Fitting a minibinder to an ACT domain-containing protein from Flavobacteriales

This site asks a binder to cover greasy side chains without stranding the polar groups among them. Leucines and isoleucines lie beside acidic residues and exposed backbone, and any polar group that gives up water needs a new partner. The target is an ACT domain-containing protein from Flavobacteriales, possibly just one domain of it, and the binder is an 82-residue minibinder. Every structure and binding outcome here is a computational estimate, and none has been measured.

Target sequence: MKMKWLISVSQGSIHKVTESLEKKGVKVLDVLEMINVIIVEPDNSLVSEIKAIEGVENVEEERNINI

Starting binder: DNYNILSVNVAPMPSKKKESPFGELVNVKEEDDYYVFTFQTFKNGKRYIFRVEVSKDVSKKEAEELAEKVLRKAIKKLGLDQ

Modelled complex:
């Protein structure tokens, strides 16, 4: 299973952050505007740059939950 | 057993948001072989995001019902239903 990263962004910044991610070469998999979350393919070489984008509040990796 | 629950993403909750005992379905995405149901819940001052993948072996409505059942089990396992 490929784990993804969830990027939480500040209110009103999702389109700016999405554009910045794409310009940095981050593969954006989904943009969930209603909840201010962007889902991306992980790239450890870019994590510091992603966290530095204005509007990014949190970057978390998906985790599998065994039920 | 046509499902995976993939994630818990935890972020600070806005101070005035009200906690809920149930996850709210906030997005559905159709991939090639899976539906992905995204749920949001708030507990203990935190936002939890659950993404549940369900195989397209069933209808979208059946997949949503399964995803809701899986979410409730995950919420109980994580102690978020108290």
């Amino acid at each position: 299973m490929k784990m993804k990263w969830l990027i939480s962004v500040s209110q009103g910044s999702i389109h700016k952050v999405t554009e910045s991610l794409e310009k940095k070469g981050v593969k954006v998999l989904d943009v969930l505007e209603m909840i201010n979350v962007i889902i991306v393919e992980p790239d450890n070489s870019l994590v510091s740059e992603i966290k530095a984008i204005e509007g990014v509040e949190n970057v978390e990796e998906e985790r599998n939950i065994n039920i | 057993d046509n499902y995976n629950i993939l994630s818990v993403n935890v972020a600070p909750m806005p101070s005035k948001k009200k906690e809920s005992p149930f996850g709210e379905l906030v997005n559905v995405k159709e991939e090639d072989d899976y539906y992905v149901f995204t749920f949001q819940t708030f507990k203990n001052g935190k936002r939890y995001i659950f993404r549940v993948e369900v195989s397209k072996d069933v209808s979208k409505k059946e997949a949503e019902e399964l995803a809701e059942k899986v979410l409730r089990k995950a919420i109980k396992k994580l102690g978020l239903d108290q």

At the start, the binder's first strand and the loop before it form backbone hydrogen bonds with the target's tail at R63 and I65, while the binder's helix lies against target I65 and I67. The second strand meets target D30, L32 and I35. The fourth covers target L6 and I39 and supplies R51 for a salt bridge with target E62. Edits always refer to the binder, and each mutant is compared with the baseline, the best design so far.

For S20L, the predicted verdict is neutral. Position 20 sits in a loop, and neither serine nor leucine makes lasting contact with the target. Binder I5 picks up target I67 elsewhere, but the added hydrocarbon itself has no target surface to bury. The starting design remains the baseline.

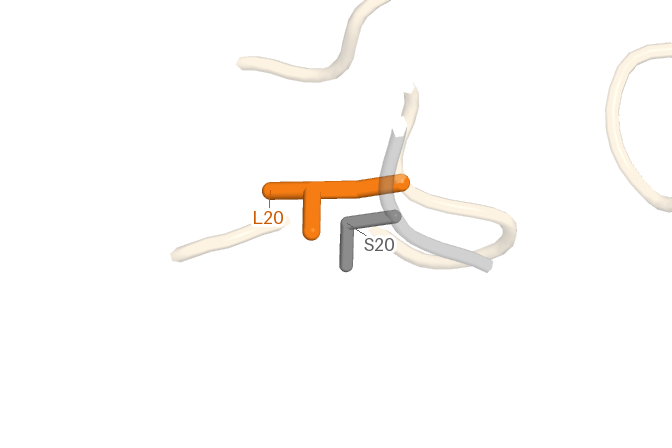
S20L, with no target residue near enough to draw; close-ups show the old side chain in gray, the new one in orange and target residues in blue. Here and below, any dashes link polar atoms that lie close in one sampled model; only those that persist from model to model count as bonds in the text.

If M13F+Y35F+Q40V is introduced, the predicted verdict is a large improvement. On the first strand, M13 has no stable partner, whereas F13 lies against target L6, S8, N58 and E60. On the third, V40 settles onto target I35, which glutamine only grazes, and position 35 stays out of contact. The pose shifts too: binder V8 gains backbone hydrogen bonds with target N64 and I65, while binder R47 loses its bond to target S8. Better nonpolar coverage and backbone pairing plausibly both help, but no single edit can take the credit. All three go into the new baseline.

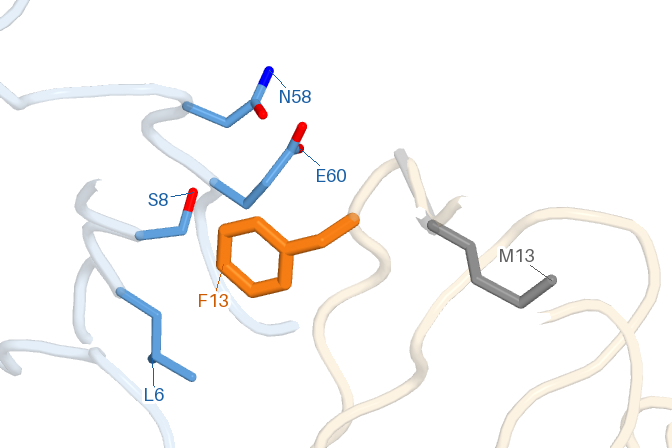
M13F with target L6, S8, N58 and E60, the old binder laid onto the new pose.

The sequence containing N27H is predicted to bind much more loosely. Asparagine and histidine both rest on target L32 from the second strand, and the only contact lost is a distant one, between binder N9 and target R63. These contacts do not explain so large a drop. The baseline keeps N27.

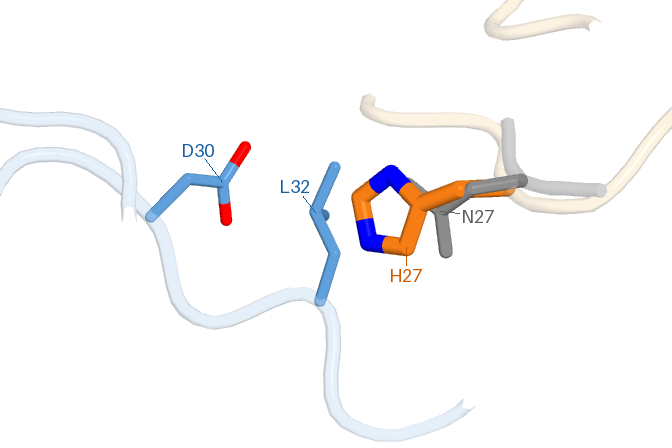
N27H beside target D30 and L32.

Swap in P12S and the model gives a stronger binder. Both residues only brush target E60, but their first-strand neighbors adjust: binder V10 gains contact with target R63, and binder P14 leaves target N58. Proline restricts the backbone and lacks an amide hydrogen, so serine may let the strand settle more comfortably. P12S is carried into the baseline.

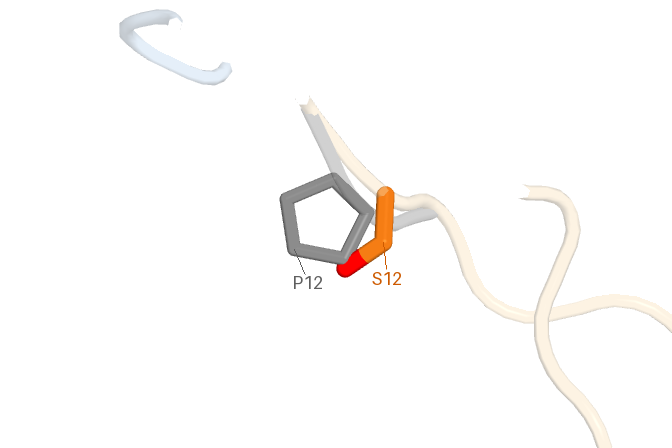
P12S, with no target residue close enough to be drawn.

Bearing R47M, the binder is expected to bind with about the same strength. On the fourth strand, arginine donates a hydrogen bond to the backbone of target I35, while methionine makes nonpolar contact with that residue. Binder F13 also reaches target V37, and binder A74 loses target I65, among other shifts. The gains may roughly repay the losses, and R47 stays.

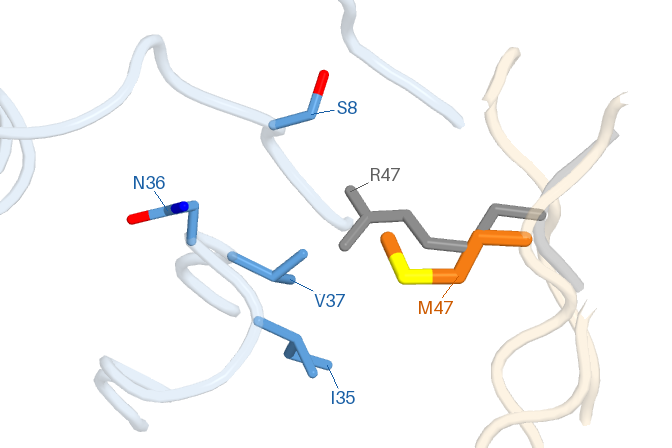
R47M among target S8, I35, N36 and V37.

Computationally, I49V leaves binding essentially unchanged. Valine, one carbon smaller, keeps this fourth-strand position on target L6 and also meets target I35. Binder A11 and R51 gain contact with target L6, and binder T38 with target L32. Either branched side chain seems adequate here, and a longer list of contacts need not mean tighter binding. The baseline keeps I49.

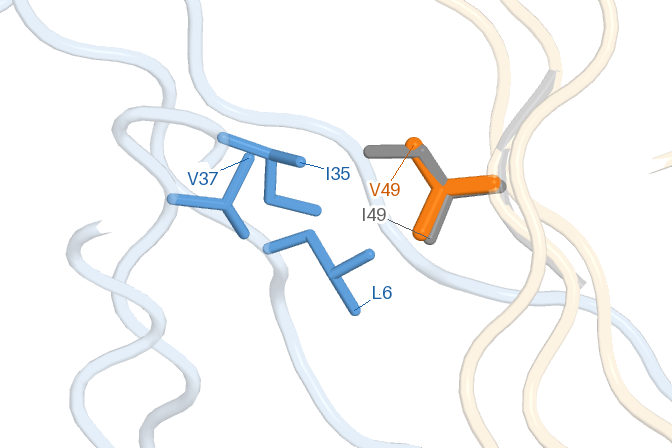
I49V near target L6, I35 and V37.

For N27H, now tested with S12 in place, the predicted verdict is neutral. Histidine again takes over asparagine's contact with target L32, and nothing else changes. The earlier penalty may depend on the surrounding sequence or reflect variability in the predictions, so it cannot become a general rule against histidine here. The edit is not kept.

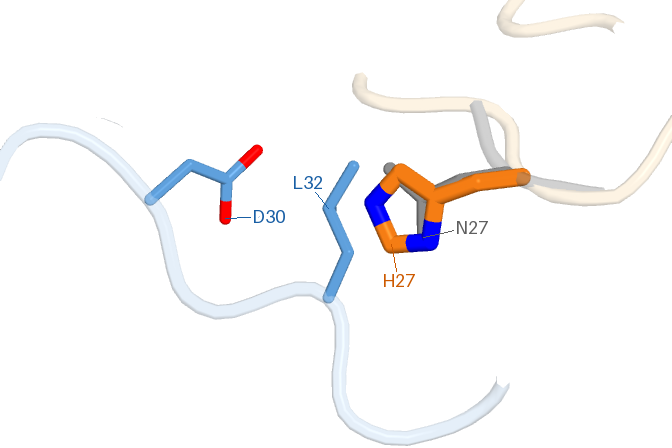
N27H in the S12 background, with target D30 and L32.

If V8Y+N9Q+I49L is introduced, the predicted verdict is a large impairment. Binder V8 hydrogen-bonds through its backbone to target N64 and I65; Y8 touches target I65 and I67 but loses those bonds. Q9 reaches target M1, E62 and R63, yet gives up asparagine's hydrogen bond to target N64. L49 spreads from target L6 onto I35 and V37, while binder V40 loses target I35. Larger side chains may be prying the first strand from the target's tail, although the edits cannot be separated. The baseline stands.

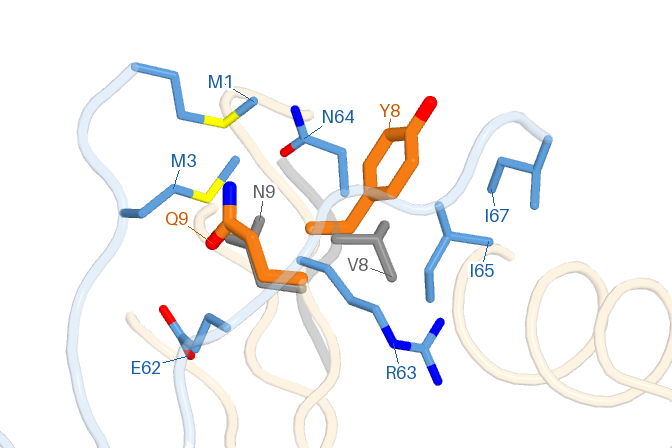
N9Q and V8Y with target M1, M3, E62, R63, N64, I65 and I67.

The sequence containing N27I+K29L+V40A is modelled as binding far more loosely. I27 still touches target L32, and A40 still touches target I35. L29 stays against target D30, but it has neither lysine's charge nor the amine needed for a hydrogen bond to the backbone of target L29. Despite some new contacts elsewhere, binder V26 loses target I35, and binder A74 and L78 lose target I65. A missing polar anchor and thinner cover over both isoleucines could each contribute. None of these edits is retained.

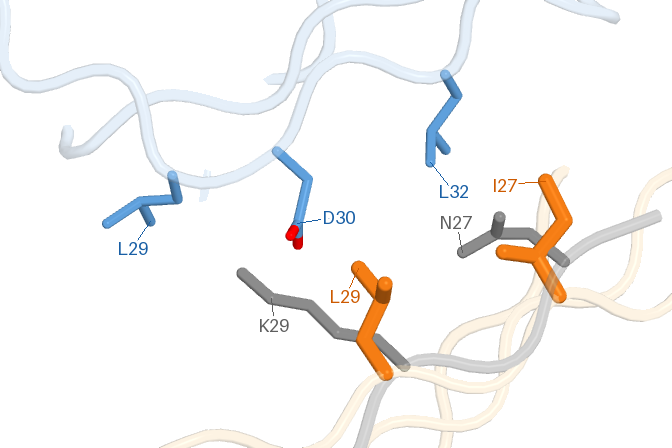
N27I and K29L alongside target L29, D30 and L32.

Swap in S7G+F13M+L71A and the predicted binding ends up much like the baseline's. Glycine removes only faint contacts with target M1 and N64, and helix position 71 has no steady partner either way. M13 keeps target S8, N58 and E60 but lets go of L6, which binder A11 now touches. In this pose and with these companions, a long, flexible nonpolar chain can apparently stand in for the ring. The baseline is unchanged.

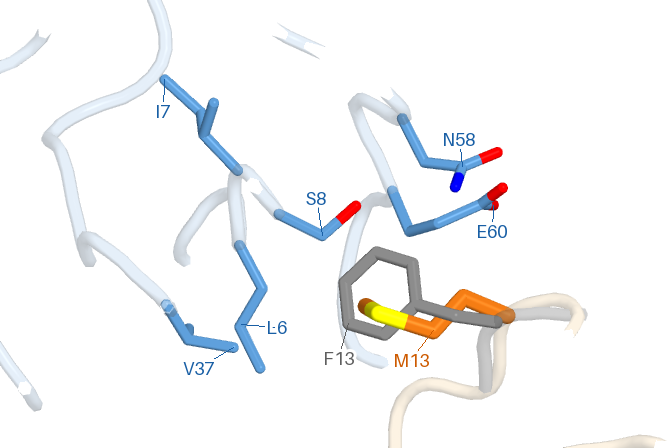
F13M with target L6, I7, S8, V37, N58 and E60.

Bearing F13V, the binder is predicted to bind less strongly. Valine retains target N58 but loses L6, S8 and E60. Binder A11 gains target E60, and binder R47 recovers its hydrogen bond to target S8, without making up the difference. Valine is probably too short to span a patch that phenylalanine and methionine can reach across. F13 stays.

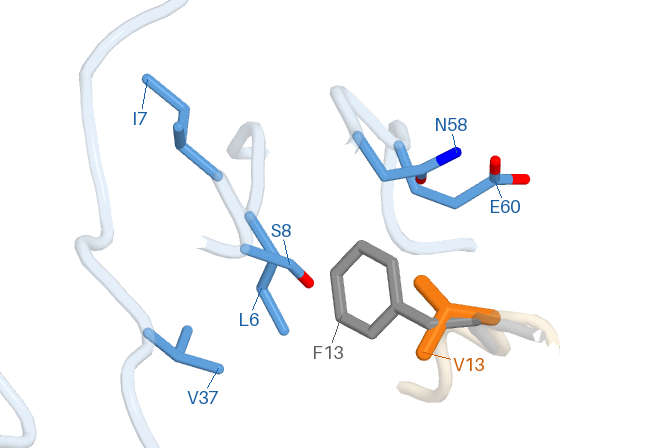
F13V with target L6, I7, S8, V37, N58 and E60.

In the calculations, V70A makes no real difference to binding. This helix position only skims target I67 with either side chain, so trimming it presumably sacrifices little buried surface. Binder V8 gains contact with target I67, and the baseline keeps V70.

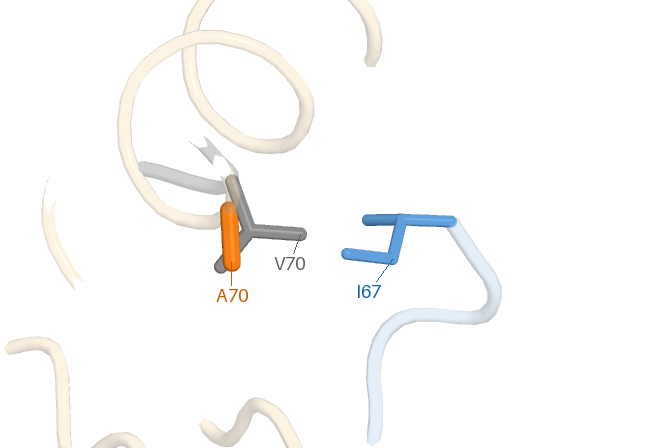
V70A next to target I67.

For K17M+I49V+V70A, the predicted verdict is neutral. Loop position 17 makes no sustained contact as lysine or methionine. V49 again adds target I35 to its contact with L6, and A70 remains at the fringe of target I67. Two edits that are neutral separately thus show no hidden benefit in this combination, and the baseline holds.

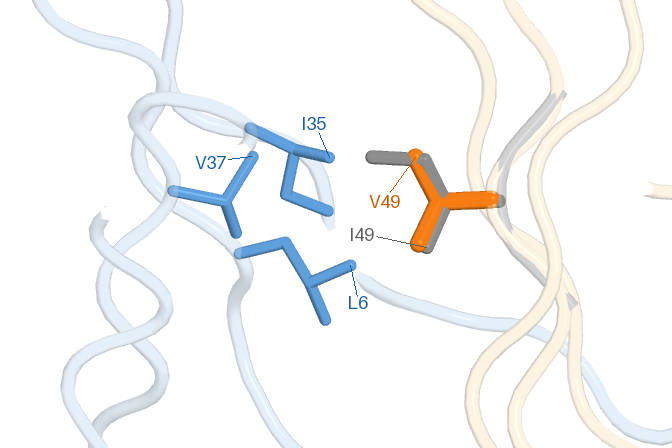
I49V, from the combined mutant, with target L6, I35 and V37.

If F13Y is introduced, binding is expected to be impaired. Tyrosine keeps target S8, N58 and E60 but loses L6. Methionine also loses L6 in a neutral mutant, so that contact is unlikely to be the whole explanation. The added hydroxyl gains no hydrogen bond to the target, and it may be costly to dehydrate or awkward to fit on a rigid ring. The baseline retains phenylalanine.

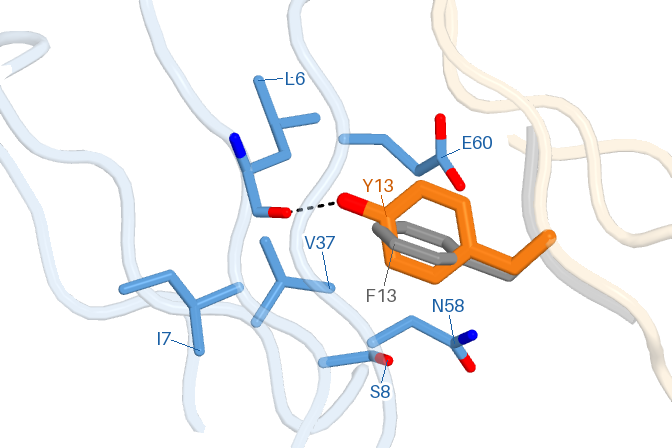
F13Y with target L6, I7, S8, V37, N58 and E60.

The sequence containing N9M+F13Y+R51H is predicted to bind much more loosely. M9 extends from target E62 across M1, M3, R63 and N64, but forfeits the hydrogen bond to N64, as does its binder neighbor V8. Y13 again misses target L6. H51 escapes arginine's like-charge encounter with target K4 and touches L6 and I39, but reduces the salt bridge with target E62 to a hydrogen bond. Binder A74 and L78 also leave target I65. Since F13Y alone costs less, the other edits probably add to the penalty. All three are discarded.

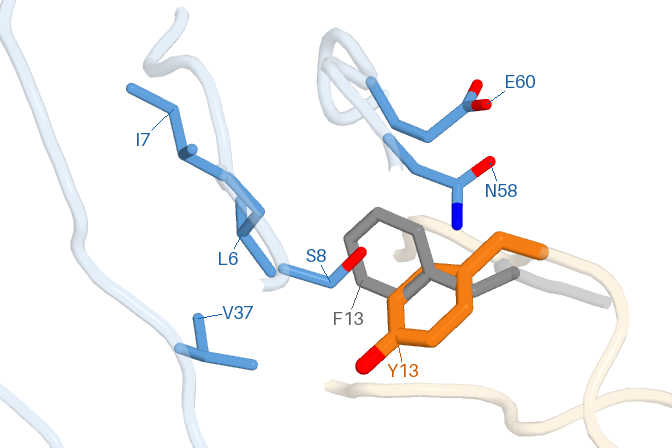
F13Y, from the combined mutant, with target L6, I7, S8, V37, N58 and E60.

Swap in K73L and the modelled binding ends up about level with the baseline. Both side chains lean on target I67 from the helix, suggesting that lysine's hydrocarbon stem already does what leucine can. Binder V8 gains target I67 while binder A74 loses target I65. K73 stays.

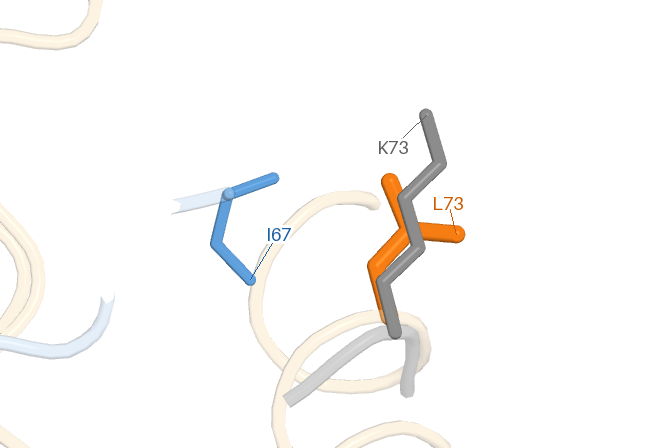
K73L beside target I67.

Bearing V8T+K29Y+L78Q, the binder is expected to bind less strongly. Threonine, branched like valine, preserves the backbone bonds to target N64 and I65 and also touches I67. Y29 rests on target D30 but loses the bond to the backbone of target L29. Q78 stays on target I65 and adds a hydrogen bond to target R63, while binder N9 and N27 gain bonds to target E62 and D30, respectively. These extras may not repay losing lysine and placing polar groups against I65, though no edit is isolated. The baseline is unchanged.

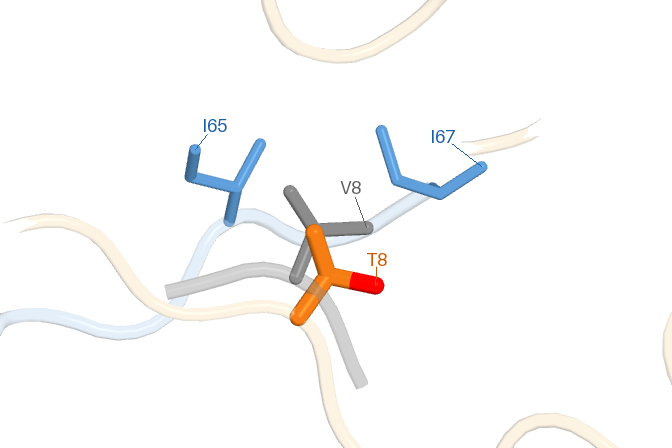
V8T with target I65 and I67.

The best design overall is the starting binder with P12S+M13F+Y35F+Q40V. It is predicted to bind far better than the start, and its modelled interface is a confident one.

Final binder: DNYNILSVNVASFPSKKKESPFGELVNVKEEDDYFVFTFVTFKNGKRYIFRVEVSKDVSKKEAEELAEKVLRKAIKKLGLDQ

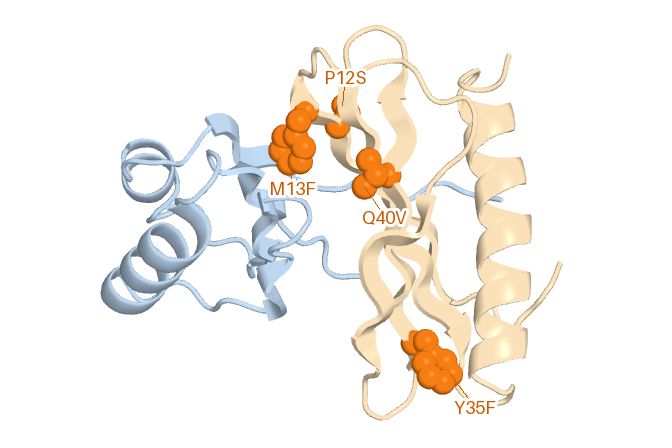
The final complex, with the target in pale blue, the binder in pale orange and side chains that differ from the start as orange spheres.

The predictions favor a binder whose first strand pairs with the target's tail. Binder V8 and V10 bond through their backbones to target R63 through I65, and N9 adds a hydrogen bond to N64. Serine is preferred to proline at binder position 12. Position 13 favors a sizable nonpolar side chain over target S8, N58 and E60: phenylalanine suits it and methionine is tolerated in combination, whereas short valine and hydroxyl-bearing tyrosine are best avoided.

The favored design also covers target I35 with binder V26 and V40, target L6 with isoleucine at position 49, where valine serves equally, and target I65 with V8, V10, F50, A74 and L78. It keeps binder K29 for the backbone of target L29 and binder R51 for target E62. Support for these two charges, and for avoiding larger residues at positions 8 and 9, comes only from combined edits. Binder positions 47, 70 and 73 tolerate the nonpolar swaps tried, and extra hydrocarbon in loops away from the target brings no predicted gain. Above all, the predictions favor adding nonpolar contact while keeping the hydrogen bonds to the target's tail intact.